Interviewer: The target is a putative HicB family RNase H-like nuclease from Gammaproteobacteria.

Target sequence: MDATKYNITVRKGVFSGEECYEARVLELPDVAEYADSFEEAYALAIDTVETTAEIFAEKGKVMPVPFEPADDFSGRVTLRMPKTMHRAYSRMAEIEDVSLNHLLVNCLSYALGAFNLKYQEYTDSNPNVIPLSKQSPKVKSIKALPIGSSQSTDELQYA

Starting minibinder: PKLTIRARRLGKLLRIFIFDFKENPNGPIAVLTIPVKSEEEAEEAKRIVREIFKPNLDEFSDS

Backbone model:
Amino acid sequence: MDATKYNITVRKGVFSGEECYEARVLELPDVAEYADSFEEAYALAIDTVETTAEIFAEKGKVMPVPFEPADDFSGRVTLRMPKTMHRAYSRMAEIEDVSLNHLLVNCLSYALGAFNLKYQEYTDSNPNVIPLSKQSPKVKSIKALPIGSSQSTDELQYA
Amino acid sequence: PKLTIRARRLGKLLRIFIFDFKENPNGPIAVLTIPVKSEEEAEEAKRIVREIFKPNLDEFSDS
Repeated sequence: MDATKYNITVRKGVFSGEECYEARVLELPDVAEYADSFEEAYALAIDTVETTAEIFAEKGKVMPVPFEPADDFSGRVTLRMPKTMHRAYSRMAEIEDVSLNHLLVNCLSYALGAFNLKYQEYTDSNPNVIPLSKQSPKVKSIKALPIGSSQSTDELQYA
Repeated sequence: PKLTIRARRLGKLLRIFIFDFKENPNGPIAVLTIPVKSEEEAEEAKRIVREIFKPNLDEFSDS
């Protein structure tokens, strides 16, 4: 099982009065992880997905399938650019004997391909789509006190 | 009582996952992240968690 295929979102914010990073898992909406860095928060989310999958397998339960967002984008966007850039691309489109729109789509396609090694890993593990519903109160990720302290508190951290 | 608890190490962190499938069929209901300096600390933390949840504990395991 490849936990990096799940949709993990990591963001910096203020959570329970502390500035840190929150990692959420789209397919496990009750899960939230908190850490002092992006990398740590992501690692905790991966660990939760892996551990949940192990328990589900032992109990004969099936993990949620990694979510693929519905394709509801129209493909239309308004692009505004500096006049000098607009002129340059218009001249290139004339040289290439294509429409300006065609040229720009080709440029974006090349740029997207160049980003794939970085952003494919990010998209697979941290999509920008976050459900509008907040995390369920059923699952809390708790940063426990060090064992050397008197007792860990049962304080729950909200995602 | 229907808790399934899984403990596992992630480097210097002891991670304790608590499952109650009647409350949440889709994942854990809580995850405790405990910094530990030694295996002895990790074992003590697991013992304490087991005692706290003992009345409702169906299964406690390591992985």

Designer: Every structure and binding outcome here is computed, and none is measured.

Interviewer: How does the binder mutant R8Q+F17W+F21L fare against the starting design, our first parent?

Designer: Far worse, by prediction. Binder R8 forms salt bridges with target D47, E50 and E54, and neutral glutamine loses them all. L21 gives up target I55, and the pose shifts, although W17 gains a hydrogen bond to target T48. The lost charge is a plausible cause, but it isn't isolated.

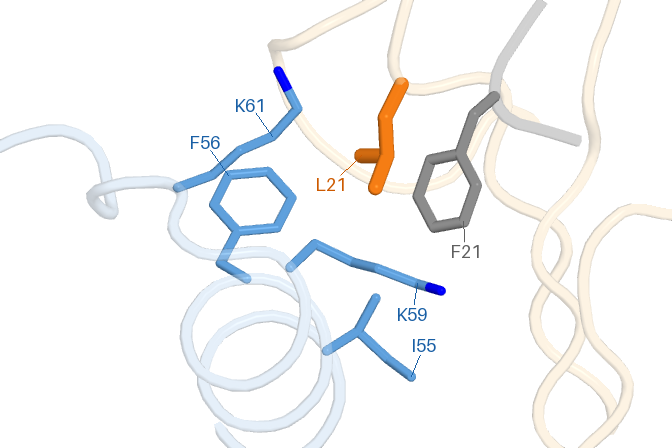
F21L beside target I55, F56, K59 and K61, with the old side chain gray, the new one orange and target residues blue. Dashes in these pictures mark polar contacts in a single prediction; some don't hold up in repeat predictions, and the text doesn't count them.

Interviewer: Would F17I+L32F bind any differently?

Designer: Essentially no differently in the model, so the parent stays. Binder I17 keeps target T51 but loses D47 and T48, and position 32 has no steady contact either way. An aromatic ring at 17 seems dispensable here.

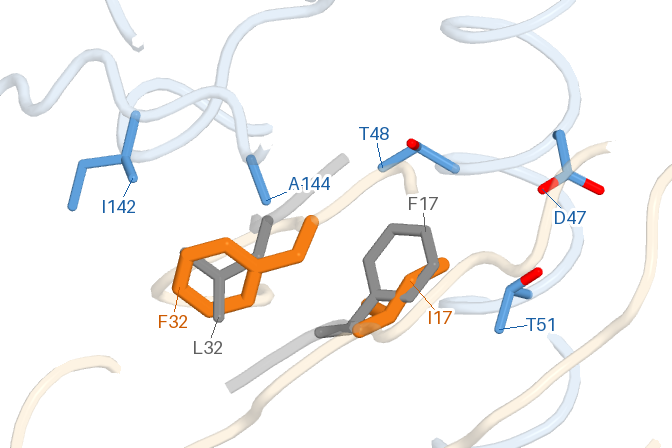
F17I+L32F with target D47, T48, T51, I142 and A144.

Interviewer: Does R8Y+F19Y+T33Y improve recognition?

Designer: No, predicted recognition worsens sharply, and no reliable pose emerges. Tyrosine cannot replace binder R8's charge, and Y19 adds a hydroxyl where phenylalanine lay against target T52 and I55. Any of the replacements could be responsible.

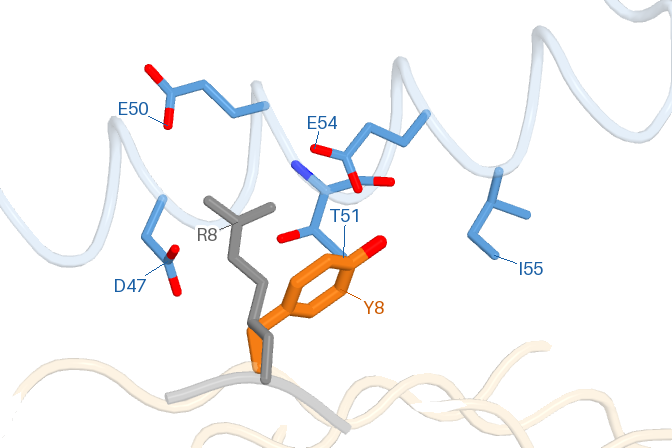
R8Y overlaid on the parent's pose, near target D47, E50, T51 and E54.

Interviewer: Does L10F+F21G gain or lose affinity?

Designer: It loses a great deal of predicted affinity. Binder F10 adds target A43 and L44 to its contact with D47, but glycine removes the ring that rests on target I55, F56, K59 and K61, and the pose moves. That lost packing probably outweighs the addition.

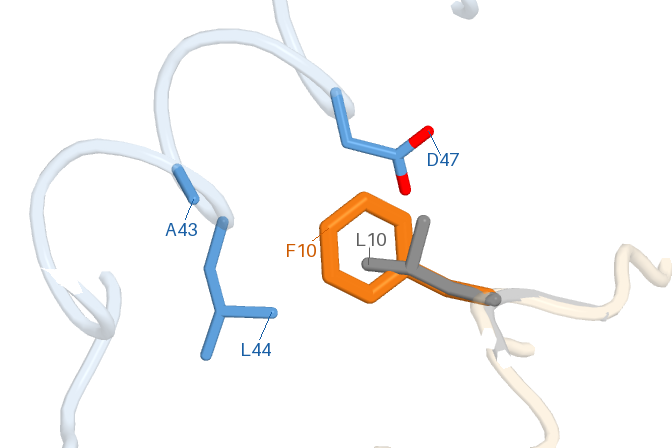
L10F with target A43, L44 and D47, the old binder overlaid on the new pose.

Interviewer: Is binding enhanced by K12R+F17H?

Designer: Yes, predicted binding is enhanced, and this mutant becomes the parent. Binder H17 keeps the packing on target D47, T48 and T51 and adds a hydrogen bond to T48. A polar ring plausibly suits that polar surface. Position 12 has no steady contact before or after, but arginine there may still contribute.

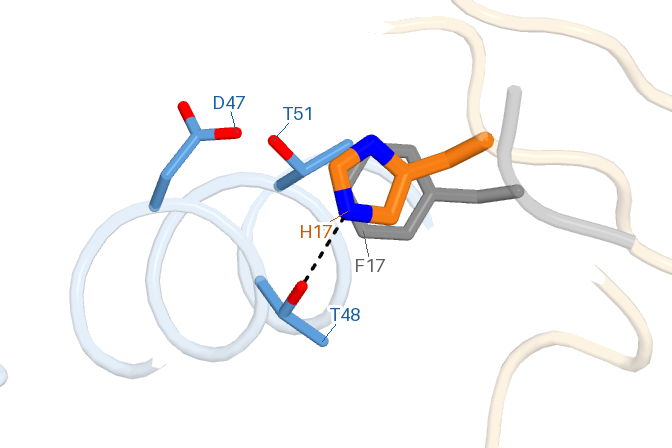
F17H against target D47, T48 and T51.

Interviewer: If I introduce R8G+R15L, does binding go down?

Designer: Yes, it is predicted to drop steeply, with no dependable pose. In the parent, binder R15 pairs with target E33 and D47 and hydrogen-bonds to T48 and the L44 backbone. Removing it along with R8 likely leaves this acidic patch without its main partners.

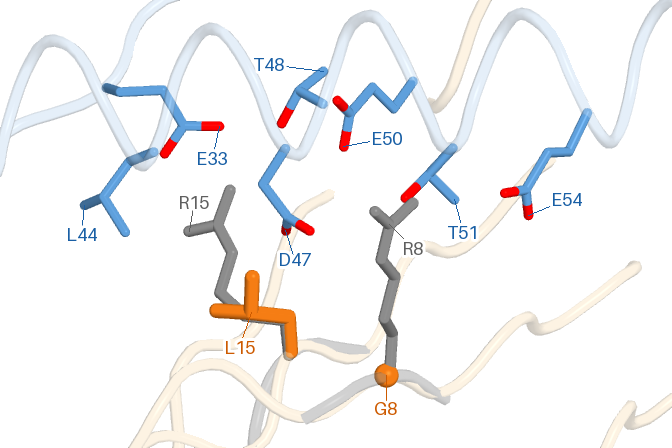
R8G+R15L overlaid on the parent's pose, near target E33, D47, E50 and E54.

Interviewer: How does T4V+D20N+I29H compare with the parent?

Designer: It fares better in the prediction and is the new parent. Binder V4 meets target I55 and K59 just as threonine does, N20 has no steady contact, and H29 only grazes target K140 and Y158. These contacts hardly explain the gain, though shedding a negative charge might help near an acidic surface.

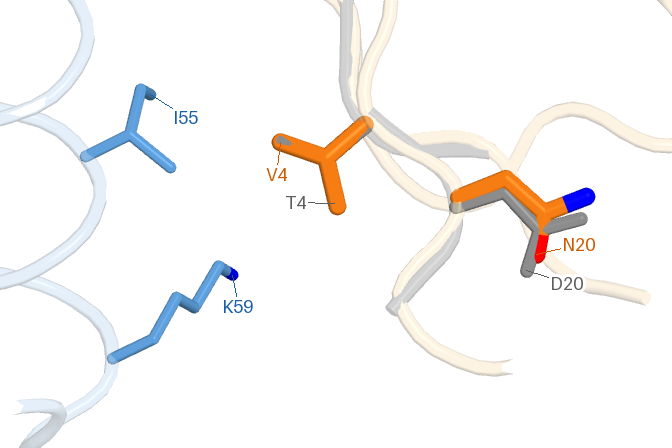
T4V+D20N with target I55 and K59, the old binder overlaid on the new pose.

Interviewer: Would A30G+N56D change binding?

Designer: Yes, it is expected to be weaker. Neither binder position holds a steady target contact before or after, so the cause is unclear. Glycine may loosen the strand it sits in.

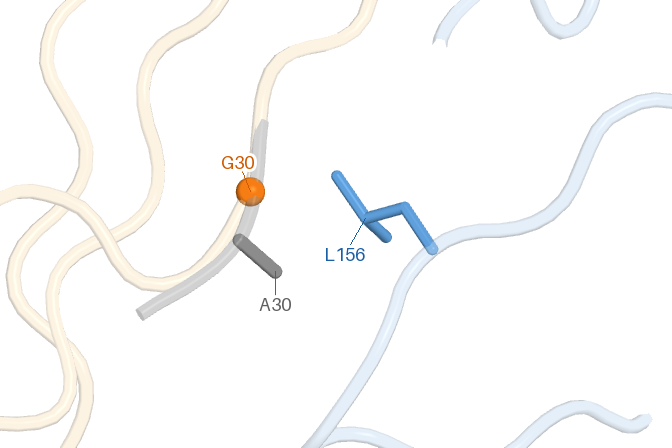
A30G near target L156.

Interviewer: Does P1G+H29I+P55E confer better recognition?

Designer: No, modelled recognition is about unchanged, and we keep the parent. Binder positions 1 and 55 lie in loops without steady contacts, and I29 merely brushes target Y158 and A159. Restoring isoleucine at no evident cost suggests H29 is not essential.

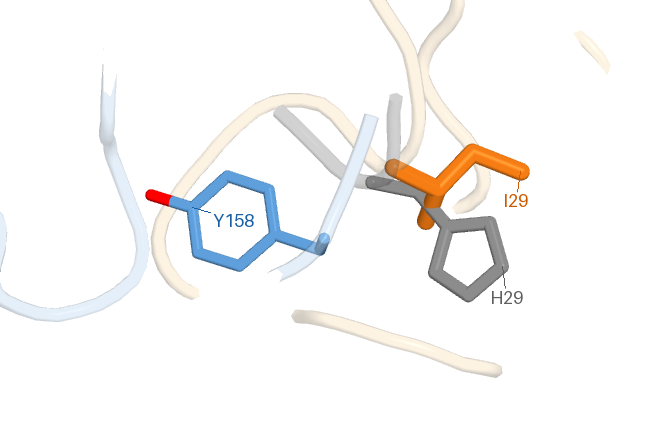
H29I beside target Y158.

Interviewer: Is affinity gained or lost with V31T+T33N?

Designer: Much is lost, by prediction. The original residues, on the binder's third strand, touch the target only lightly. T31 now packs on target S141, and both new residues hydrogen-bond to the backbone of target I142. The contacts don't account for the loss, though asparagine generally suits a strand less well than threonine.

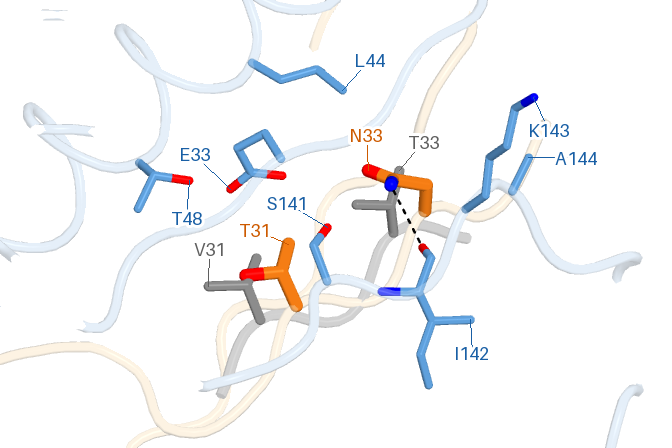
V31T+T33N near target S141, I142, K143 and A144.

Interviewer: Does H17Q+A45Y+I48Q enhance binding?

Designer: No, computed binding is greatly diminished. Binder Q17 hydrogen-bonds to target T48 and T51 but stops packing on D47 and T48. Y45 meets target I147, as alanine does, and position 48 has no steady contact. Both sit in the binder's helix, so a disturbed fold is another possible cause.

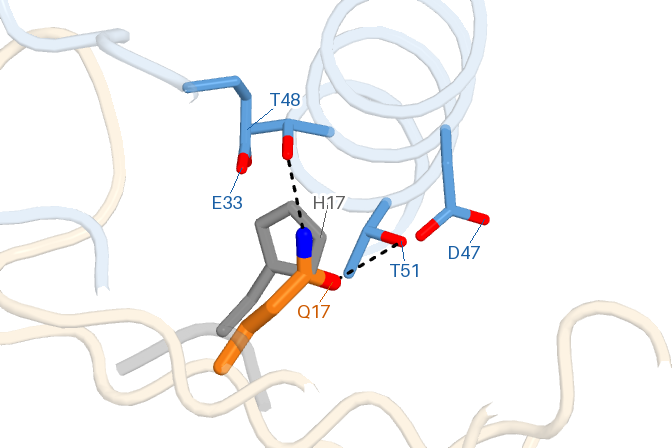
H17Q with target E33, D47, T48 and T51.

Interviewer: With L13Y+P55E, does binding go down?

Designer: No, it holds steady in the model, and the parent is retained. Binder L13 skims target E40 and L44, while tyrosine skims only E40. Position 55 again makes no steady contact. Both sites look peripheral.

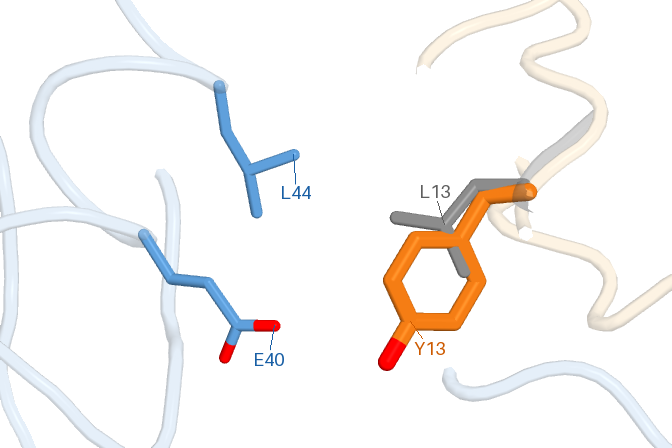
L13Y near target E40 and L44.

Interviewer: How does R15W+F21L fare?

Designer: Far worse in the prediction, which finds no trustworthy pose. Tryptophan cannot make binder R15's salt bridges to target E33 and D47, and leucine offers less surface than F21 does to target I55, F56 and K61. Their separate costs are unknown.

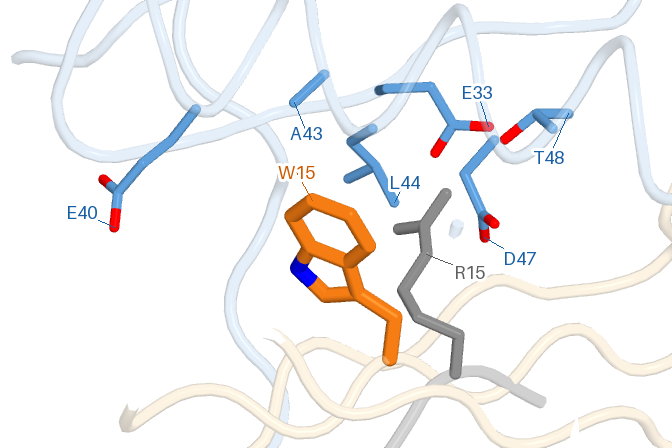
R15W overlaid on the parent's pose, near target E33, L44, D47 and T48.

Interviewer: Would L32V+P35A bind differently from the parent?

Designer: Yes, much more weakly, as modelled. Binder L32 lies against target I142 and L156, whereas valine reaches only L156. P35 rests on target A144, which alanine scarcely touches. Binder H17's hydrogen bond also moves from target T48 to D47. The smaller side chains may underfill this second, nonpolar patch.

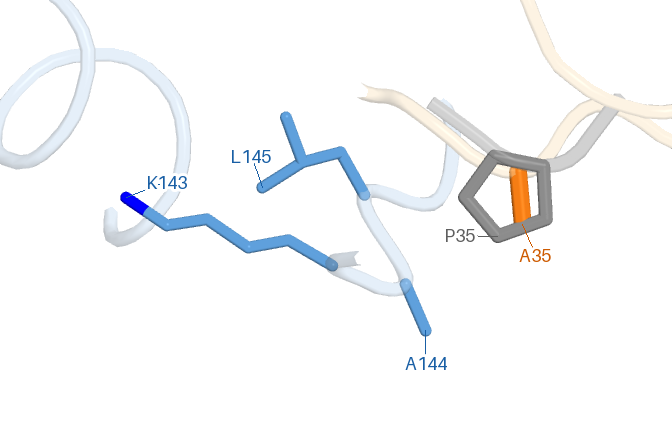
P35A beside target K143, A144 and L145.

Interviewer: Does R6N+N24K+E41Q improve recognition?

Designer: No, predicted recognition worsens. Binder N6 keeps the packing on target T51 and I55 but loses arginine's salt bridges to E54 and E58. K24 touches target D30 and V139 without asparagine's hydrogen bond to D30, and Q41 loses a faint contact with target I147. The missing polar bonds are the likeliest explanation.

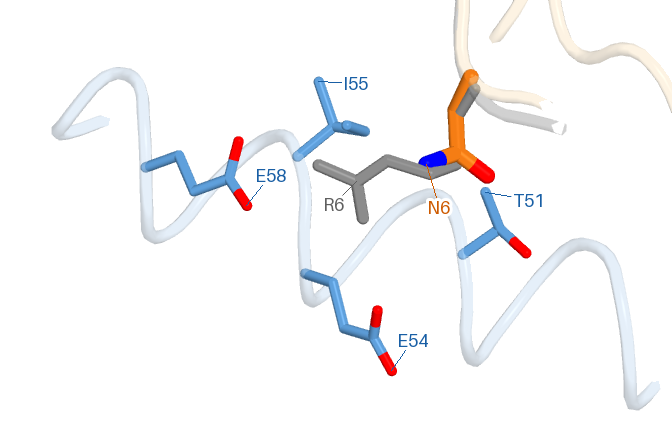
R6N with target T51, E54, I55 and E58.

Interviewer: Does R8E+P28M+L32W lose or gain affinity?

Designer: It loses heavily, by prediction. Binder E8 hydrogen-bonds to target T51, but puts a negative charge beside D47 in place of the salt bridges. M28 leaves target V31 and T52 for A159, W32 trades target I142 for Q157, and the pose shifts. Repulsion probably contributes.

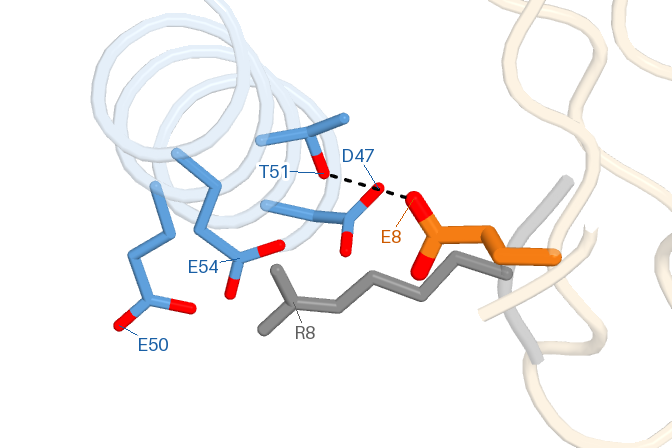
R8E among target D47, E50, T51 and E54.

Interviewer: Is binding enhanced by T33M+P35W?

Designer: No, it is predicted to be much diminished. Binder M33 reaches target L44 instead of brushing I142 through L145. W35 leaves target A144 and only grazes T153 and D154. As with alanine at 35, the packing on A144 goes, so proline may fit there particularly well.

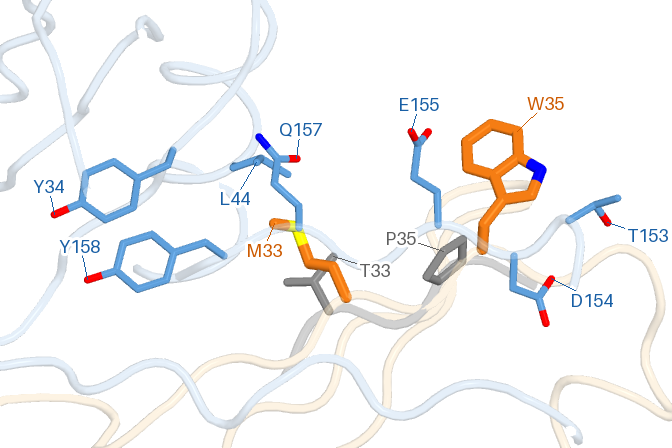
T33M+P35W near target L44, T153 and D154.

Interviewer: If I make L10N+E59G, does binding drop?

Designer: Yes, predicted binding drops sharply. Binder N10 loses leucine's packing on target D47, and binder R8 loses its bridge to target E50. G59 removes both a salt bridge to target K59 and a like charge near target E58, though binder D58 takes over the bridge. Leucine may help seat the first strand.

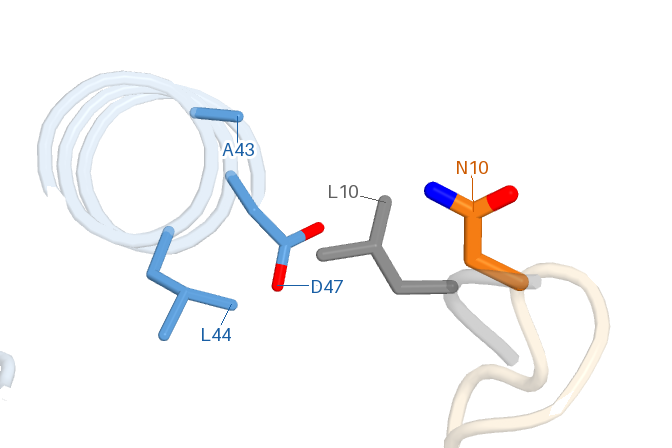
L10N beside target A43, L44 and D47.

Interviewer: How does P28A+I52V compare with the parent?

Designer: It fares worse in the model. Binder P28 sits against target V31 and T52, while alanine just brushes D30. I52 packs on target L156, which valine barely reaches. The hydrogen bonds from binder H17 to target T48 and binder N24 to target D30 also go, although H17 finds new partners. Looser packing is a reasonable inference.

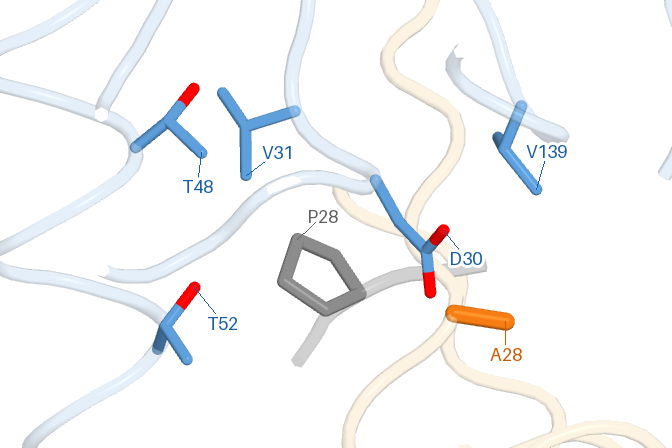
P28A near target D30, V31 and T52.

Interviewer: Which design is best overall?

Designer: The one carrying K12R+F17H and T4V+D20N+I29H, which is predicted to bind far better than the start.

Final sequence: PKLVIRARRLGRLLRIHIFNFKENPNGPHAVLTIPVKSEEEAEEAKRIVREIFKPNLDEFSDS

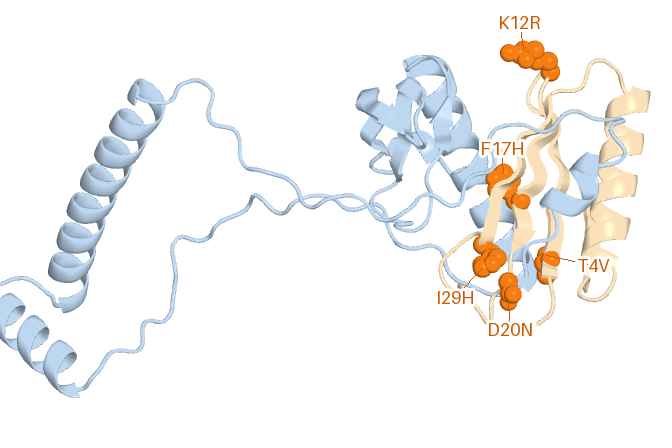
The final complex, with the target pale blue, the binder pale orange and side chains that differ from the start as orange spheres.

Interviewer: What does this target want from a binder?

Designer: The predictions favor positive charge facing its acidic helix and nearby E33: binder R6 for target E54 and E58, R8 for D47, E50 and E54, and R15 for E33 and D47. Between them, the polar ring of binder H17 suits target T48, though that position tolerates some change.

They also favor nonpolar packing, with binder L10 against target D47, F19 on T51, T52 and I55, F21 on I55, F56 and K61, and P28 on V31 and T52. On the second patch, binder L32, P35 and I52 cover target I142, A144 and L156.

They disfavor neutralizing or reversing those arginines, shrinking the packing residues, and changing binder V31 and T33, even when new hydrogen bonds appear. Binder positions 1, 13, 29 and 55 look more permissive. Since every mutant combines replacements, each preference for a single position remains an inference.